Student: What is the target, and where is its binding site?

Tutor: It is the transcriptional regulator MraZ from sulfur-oxidizing symbionts. The site combines its N-terminal segment with strands, a loop and helices mostly near its C-terminus.

Student: The target sequence is MYFGTNLVKMDAKGRVAIPARHRDRLRERCGSRVAVTIHPTGGSCLWMYPWDEWETTAEMIASLPSLKHENAVLKHILFTNLFELELDGQGRILLPASHRVHAGLDANAQVGIVGMGKRFEIWSEAALEEQNAACLEAARQTDSEVSDSLQQLML

The starting design, a 69-residue minibinder, is SSSKAKALYFIFRILQALQTEAVKKGDEEKADELSILGEMVYEAMQKAAPEEDDDDDDDEAARRRRRHQ

Here is the predicted structure of the unmutated complex.
């Protein structure tokens, strides 16, 4: 289970350090290998899967009926932009140039690595701030529904 | 089913956003509390997700019918 945000600085070559608290689990479960692709509906972030999780996800995605238009688009975006990467000896991955362009990551950019349960999202700091602000604004406009759900969870 | 899972996913995204704000403010206690809540919501979301390859839902239907009485 991977949860929470870490802000890390991308180096001049395009390397980002995976948060140290996740590295042992990635090593043990998937040999420090990850799959990175772009957001399937055009969002500003990258999706990063531990390789063991990607193998499961890829089988599920590949089995979706291609006659359904949305599935064909999802398969195309996810698979044609997929890179297999490995953490180096310092726990860093080198983001492909095409992914850095997609996510708007410049040299020395602050990068948000967001744990999303079984996968990660990779954001520029600015795009993450925009995404979070939009999410919190939506929550304020539907606060009665969200408040009830949170209360049920808190018992 | 999918309505409950969608609502939990929305809450999960909110908790991530709030946790990010707490981290940026250096509020470690709040960030830890939000992480615990996020993990709880994620697990509840997984339990609410539809089962695709397990038993049919006859037992769930039977329990639902009894609640109508």
């Amino acid at each position: 289970m991977y949860f929470g945000t870490n802000l890390v600085k991308m180096d001049a070559k395009g390397r980002v350090a995976i948060p140290a608290r996740h590295r042992d689990r990635l090593r043990e479960r998937c040999g420090s290998r990850v799959a990175v692709t772009i957001h399937p509906t055009g969002g500003s972030c990258l999706w990063m899967y531990p390789w063991d999780e990607w193998e499961t996800t890829a089988e599920m995605i590949a089995s979706l009926p291609s006659l359904k238009h949305e599935n064909a688009v999802l398969k195309h975006i996810l698979f044609t932009n997929l890179f297999e990467l490995e953490l180096d000896g310092q726990g860093r991955i080198l983001l492909p140039a095409s992914h850095r362009v997609h996510a708007g990551l410049d040299a020395n950019a602050q990068v948000g690595i967001v744990g999303m349960g079984k996968r990660f999202e990779i954001w520029s700091e600015a795009a993450l701030e925009e995404q979070n602000a939009a999410c919190l604004e939506a929550a304020r406009q539907t606060d009665s529904e969200v408040s009830d759900s949170l209360q049920q969870l808190m018992l | 089913s999918s309505s409950k899972a969608k609502a939990l996913y929305f809450i999960f995204r909110i908790l991530q956003a709030l946790q990010t704000e707490a981290v940026k403010k250096g509020d470690e206690e709040k960030a830890d509390e939000l992480s615990i809540l996020g993990e709880m919501v994620y697990e509840a979301m997984q339990k609410a997700a539809p089962e695709e390859d397990d038993d049919d839902d006859d037992d769930e239907a039977a329990r639902r019918r009894r609640r109508h009485q």

How should I read the outcomes of replacements in the binder?

Tutor: Every structure and outcome reflects how a prediction model sees the interface, and none comes from an experiment. Each mutant is compared with the parent, the best design up to that point.

Student: Take Arg13Lys/Ile14Met/Glu21Met, in the binder's first helix. What do the original residues touch, and what happens?

Tutor: The starting design cannot be placed reliably on MraZ, so their partners are unknown. Predicted binding is weaker, and the parent stays. The mutant keeps a positive charge, loses a negative one and adds flexible methionines, but its placement is also uncertain, so contacts offer no explanation.

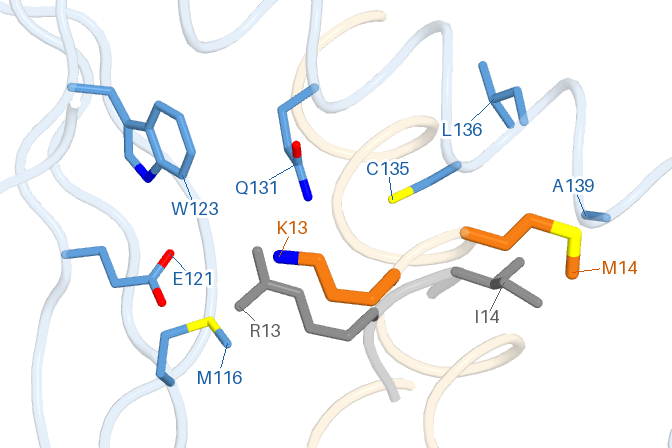
Arg13Lys and Ile14Met near target Met116, Glu121 and Cys135, with old side chains gray, new ones orange and target residues blue. Only one of the repeated predictions is pictured each time, with dashes for its possible hydrogen bonds; the text counts only contacts that most of the models share.

Student: How about Ile11Leu/Asp57Tyr/Arg64Ser, in the first helix, a loop and the third helix, respectively?

Tutor: Predicted binding is about the same, so none is kept. Reshaping a hydrophobic side chain and removing opposite charges still leaves the binder without a dependable position.

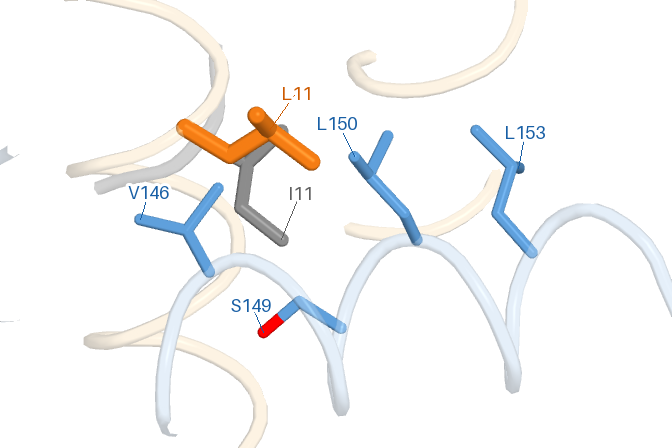
Ile11Leu with target Val146, Ser149, Leu150 and Leu153.

Student: And Ile11Leu by itself?

Tutor: It makes little difference to predicted binding and is set aside. Leucine is as large and oily as isoleucine, which may be why, though the pose remains unresolved.

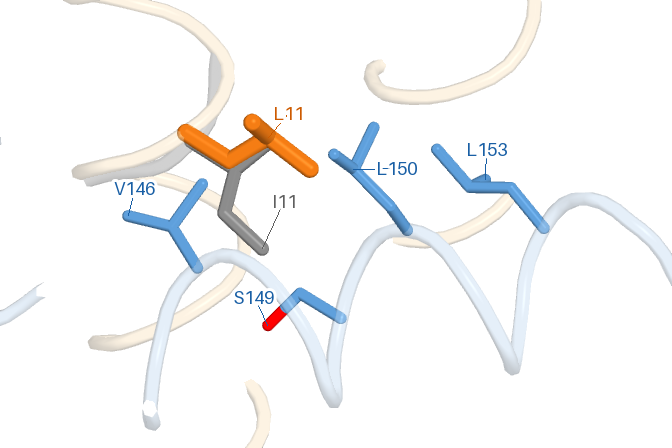
Ile11Leu alone, beside target Val146, Leu150 and Leu153.

Student: Phe12His/Arg13Ile/Tyr42Phe makes one ring more polar and removes a charge in the first helix, and takes a hydroxyl off the second. What follows?

Tutor: Weaker predicted binding, so the parent stands. Neither design docks convincingly, and I cannot assign the loss to any one replacement.

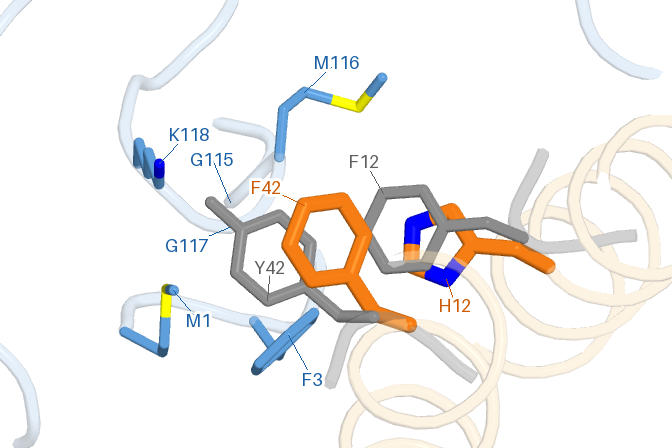
Tyr42Phe and Phe12His with target Met1, Phe3, Met116 and Gly117.

Student: What does Met40Arg do in the second helix?

Tutor: Predicted binding hardly moves. Trading a hydrophobic side chain for a charged one does not settle where the binder sits, and methionine stays.

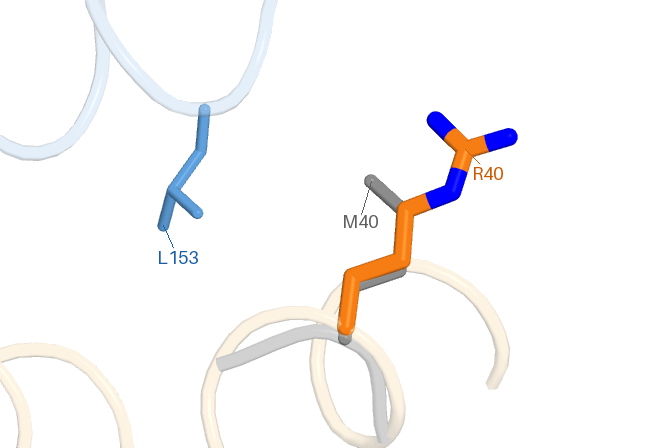
Met40Arg with target Leu153.

Student: What if the loop replacement Asp57Tyr comes alone?

Tutor: Predicted binding is essentially unchanged, with the placement still in doubt. Losing one charge from such an acidic stretch may matter little. The starting design remains the parent.

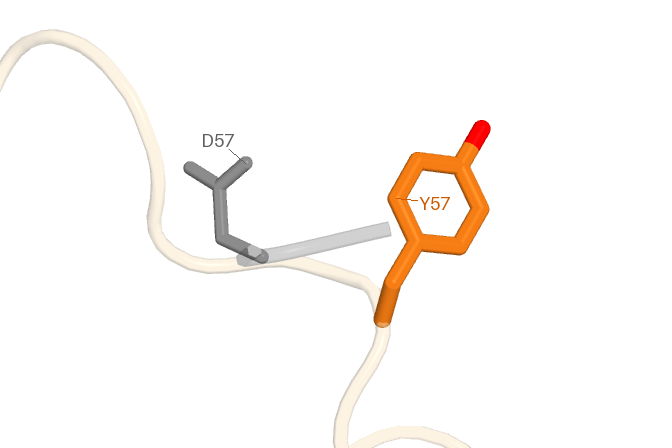
Asp57Tyr, with the old binder overlaid on the new pose and no target residue near enough to draw.

Student: Next is Ile14Val/Ser35Ala/Glu39Lys, which trims a side chain in the first helix, and removes a hydroxyl and reverses a charge in the second.

Tutor: Predicted binding is far stronger, and this mutant becomes the parent. The binder now has a well-defined position. Its Val14 nestles against target Cys135, Ala139 and Leu150, Lys39 lies against target Phe3, and Ala35 just grazes target Phe3 and Gly4. Valine may fit that hydrophobic patch better than isoleucine, while lysine's hydrocarbon stem can cover an aromatic ring. Since the replacements arrive together, none can take sole credit.

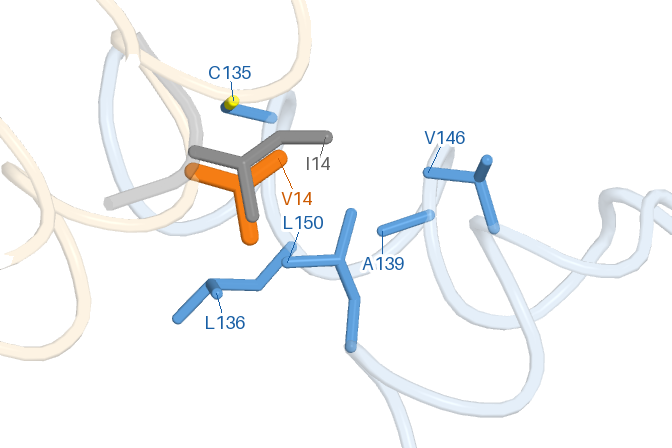
Ile14Val among target Cys135, Leu136, Ala139, Val146 and Leu150.

Student: With binder Lys39 lying against target Phe3, what does Lys39Tyr give?

Tutor: Far weaker predicted binding, so lysine is retained. The tyrosine meets target Met1 instead of Phe3, and binder Gln19 loses a hydrogen bond to target Thr5. A rigid ring probably cannot follow lysine's path, and may disturb how the target's N-terminal segment sits.

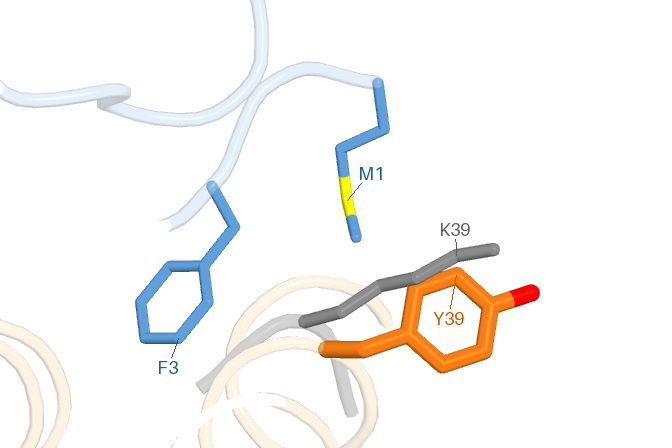
Lys39Tyr with target Met1 and Phe3.

Student: What about Gln16Thr, in the first helix?

Tutor: The parent's Gln16 hydrogen-bonds to target Thr5 and rests against target Val114. With threonine, predicted binding is stronger, making this the new parent. Thr16 only brushes those same residues, so its contacts do not explain the gain. Perhaps a shorter side chain lets the helix sit more comfortably against the target's strands.

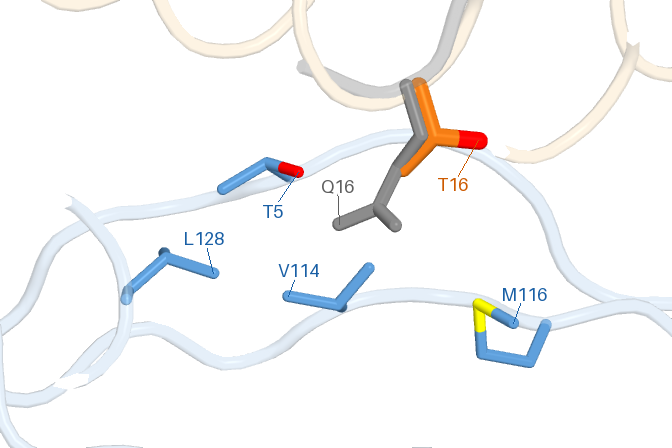
Gln16Thr with target Thr5, Val114, Met116 and Leu128.

Student: In the same helix, how does Phe10Thr/Leu18Ala/Gln19Asp fare?

Tutor: Binder Phe10 covers target Ala138 and Ala139, and Leu18 touches target Leu136. Binder Gln19 contacts target Gly4 and hydrogen-bonds to the backbone and side chain of target Thr5. Predicted binding weakens, and the mutant is dropped.

The pose shifts. Binder Thr10 meets target Ala139 and Val146, Ala18 has no lasting partner, and Asp19 keeps only the backbone bond. New contacts form around target Glu145, Ser149 and Gln152, but binder Val14 leaves target Cys135 and Ala139, and binder Glu43 leaves target Met1. Lost hydrophobic bulk and altered hydrogen bonding could both contribute.

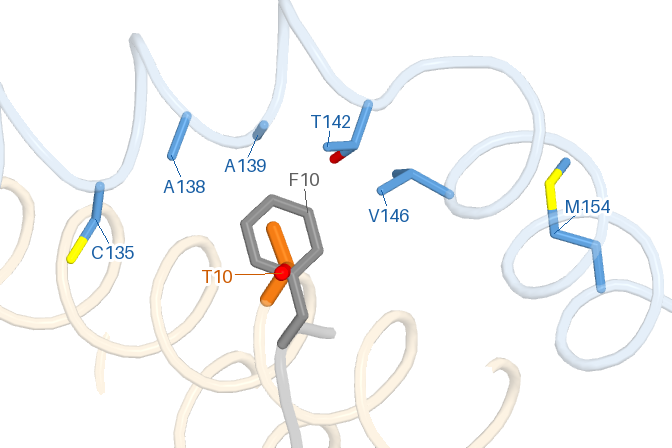
Phe10Thr with target Ala138, Ala139 and Val146.

Student: And Phe10Tyr/Val23Phe/Arg65Lys?

Tutor: Binder Phe10 sits on those target alanines, Val23 in the first helix skims target Thr5, and Arg65 in the third hydrogen-bonds to target Thr56. Here predicted binding is far weaker, so the parent stays. The mutant has no reliable pose from which to read contacts. A hydroxyl on a nonpolar patch or crowding at binder position 23 might be responsible, as might the change at 65.

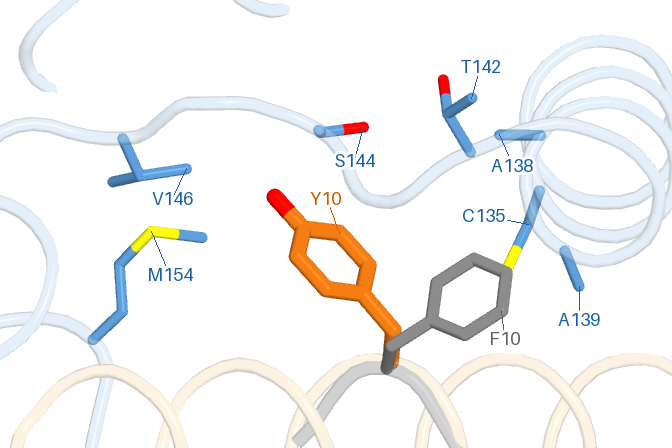
Phe10Tyr with target Cys135, Ala138, Ala139 and Met154.

Student: What happens with Thr16Ser/Glu43Arg/Gln46Asp?

Tutor: Binder Thr16 lightly touches target Thr5 and Val114. In the second helix, Glu43 leans on target Met1, and Gln46 grazes target Met1 and Lys118. Predicted binding comes out weaker, and nothing carries forward.

Binder Ser16 now contacts target Phe3, Arg43 still meets target Met1, and Asp46 forms a salt bridge with target Lys118. Target Phe3 also gains binder Gln19 and Ala35 as partners but loses binder Tyr42. That aromatic pairing may be worth more than the additions, though the individual effects cannot be separated.

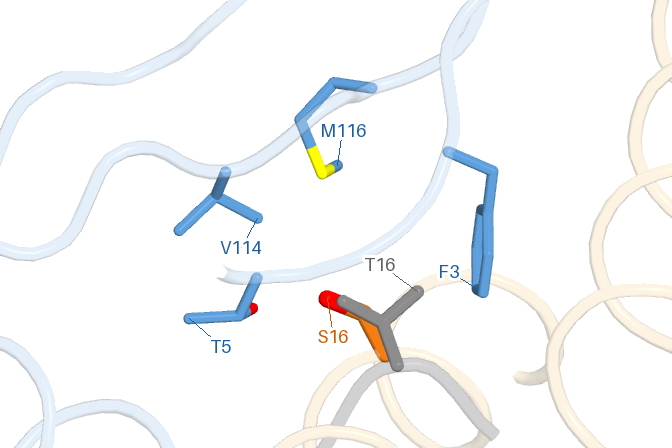
Thr16Ser with target Phe3, Thr5, Val114 and Met116.

Student: How does Ala17Pro compare with the parent?

Tutor: Ala17, within the binder's first helix, fits against target Asn132 and Leu136. Proline makes predicted binding far weaker and is not kept. It has the same partners, but the binder moves. Despite some new contacts, Val14 loses target Ala139, Leu18 loses target Leu136, and Thr20 loses its hydrogen bond to target Thr5. Proline lacks the backbone amide hydrogen a helix relies on, so it probably distorts this one.

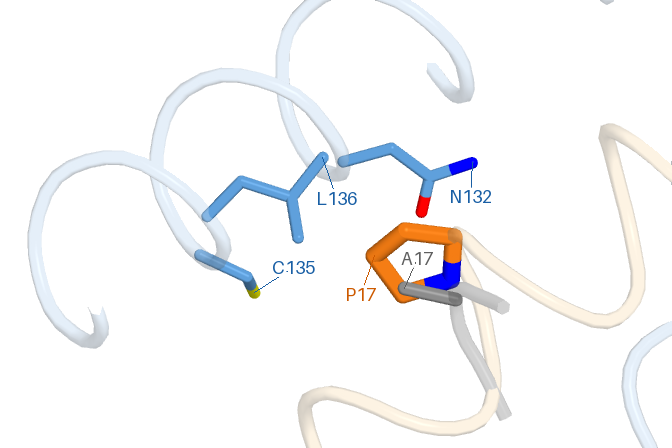
Ala17Pro with target Asn132, Cys135 and Leu136.

Student: What about Arg64Tyr, in the third helix?

Tutor: The arginine has no consistent contact with MraZ. Predicted binding stays about level, and the parent is unchanged. Tyrosine finds no steady partner either, suggesting that this position lies outside the interface.

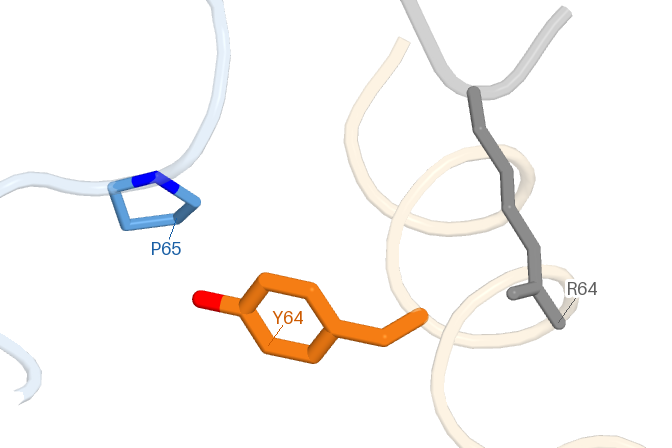
Arg64Tyr near target Pro65, with the old binder overlaid on the new pose.

Student: Back in the first helix, what comes of Lys6Phe/Phe10Leu/Leu18Val?

Tutor: Binder Lys6 has no regular partner, while Phe10 covers target Ala138 and Ala139 and Leu18 meets target Leu136. The result is weaker predicted binding, so the parent remains.

In a shifted pose, binder Phe6 reaches target Leu150 and Gln151, but Leu10 scarcely reaches the alanines and Val18 loses contact. Binder Val14 leaves target Cys135 and Ala139, and Thr20 switches its hydrogen bond from target Thr5 to Asn132. Both mutants that shrink binder positions 10 and 18 move the binder, suggesting that bulk there holds it in register, although neither position is changed alone.

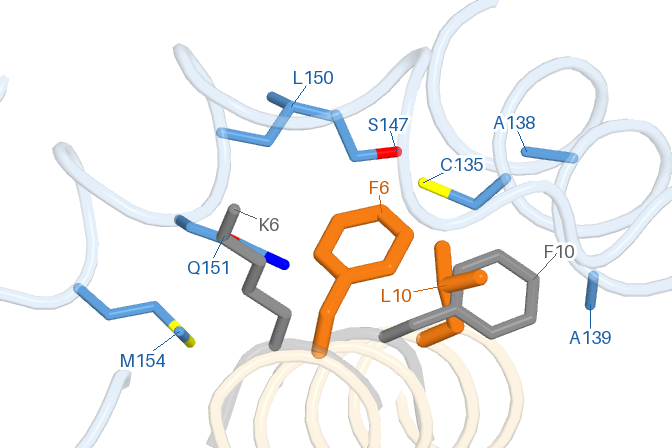
Phe10Leu and Lys6Phe with target Ala138, Ala139, Leu150 and Gln151.

Student: And Gln19Asn, where the binder's glutamine touches target Gly4 and hydrogen-bonds to target Thr5?

Tutor: Predicted binding is stronger, and the replacement is kept. Asn19 gives up the Gly4 contact but preserves the bonds to the backbone and side chain of target Thr5, while binder Phe10 gains target Leu150. The shorter amide may supply the same polar grip while letting the helix settle better.

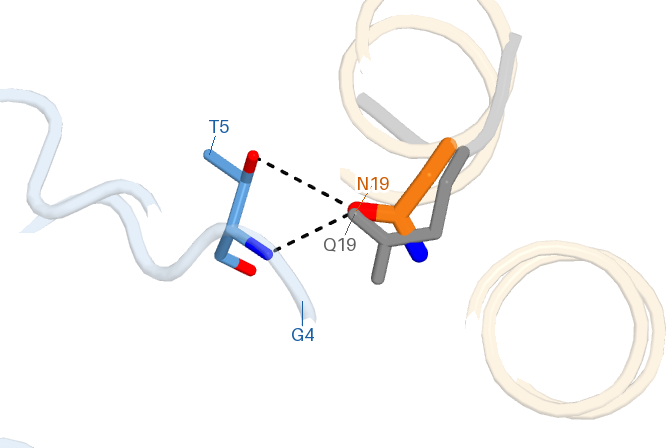
Gln19Asn with target Gly4 and Thr5.

Student: Which design is best overall?

Tutor: The one carrying Ile14Val/Gln16Thr/Gln19Asn/Ser35Ala/Glu39Lys. Its predicted binding is far stronger than the starting design's, and its interface is modelled with confidence. Its sequence is SSSKAKALYFIFRVLTALNTEAVKKGDEEKADELAILGKMVYEAMQKAAPEEDDDDDDDEAARRRRRHQ

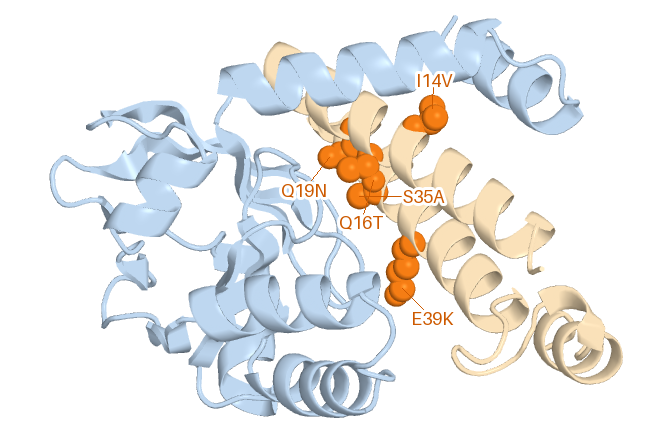
The whole final complex, with the target pale blue, the binder pale orange and side chains that differ from the start as orange spheres.

Student: So what does this target want from a binder?

Tutor: The predictions favor an unbroken first helix with a hydrophobic face. Binder Phe10, Ile11, Val14, Ala17 and Leu18 cover the target's C-terminal helices, with large side chains at 10 and 18 and compact ones at 14 and 17. Binder Phe12 meets target Phe3 and Met116.

Beside that face, they favor short polar residues: threonine at binder position 16, with Asn19 and Thr20 hydrogen-bonding to target Thr5. Binder Arg13 and Lys24 form salt bridges with target Glu121 and Glu129, respectively. From the second helix, Lys39, Tyr42 and Glu43 together cover target Met1 and Phe3.

The predictions argue most clearly against proline at binder position 17 and tyrosine at 39, and more tentatively against shrinking 10 and 18 together. They also caution against gaining new contacts, even a salt bridge, at the cost of existing hydrophobic packing.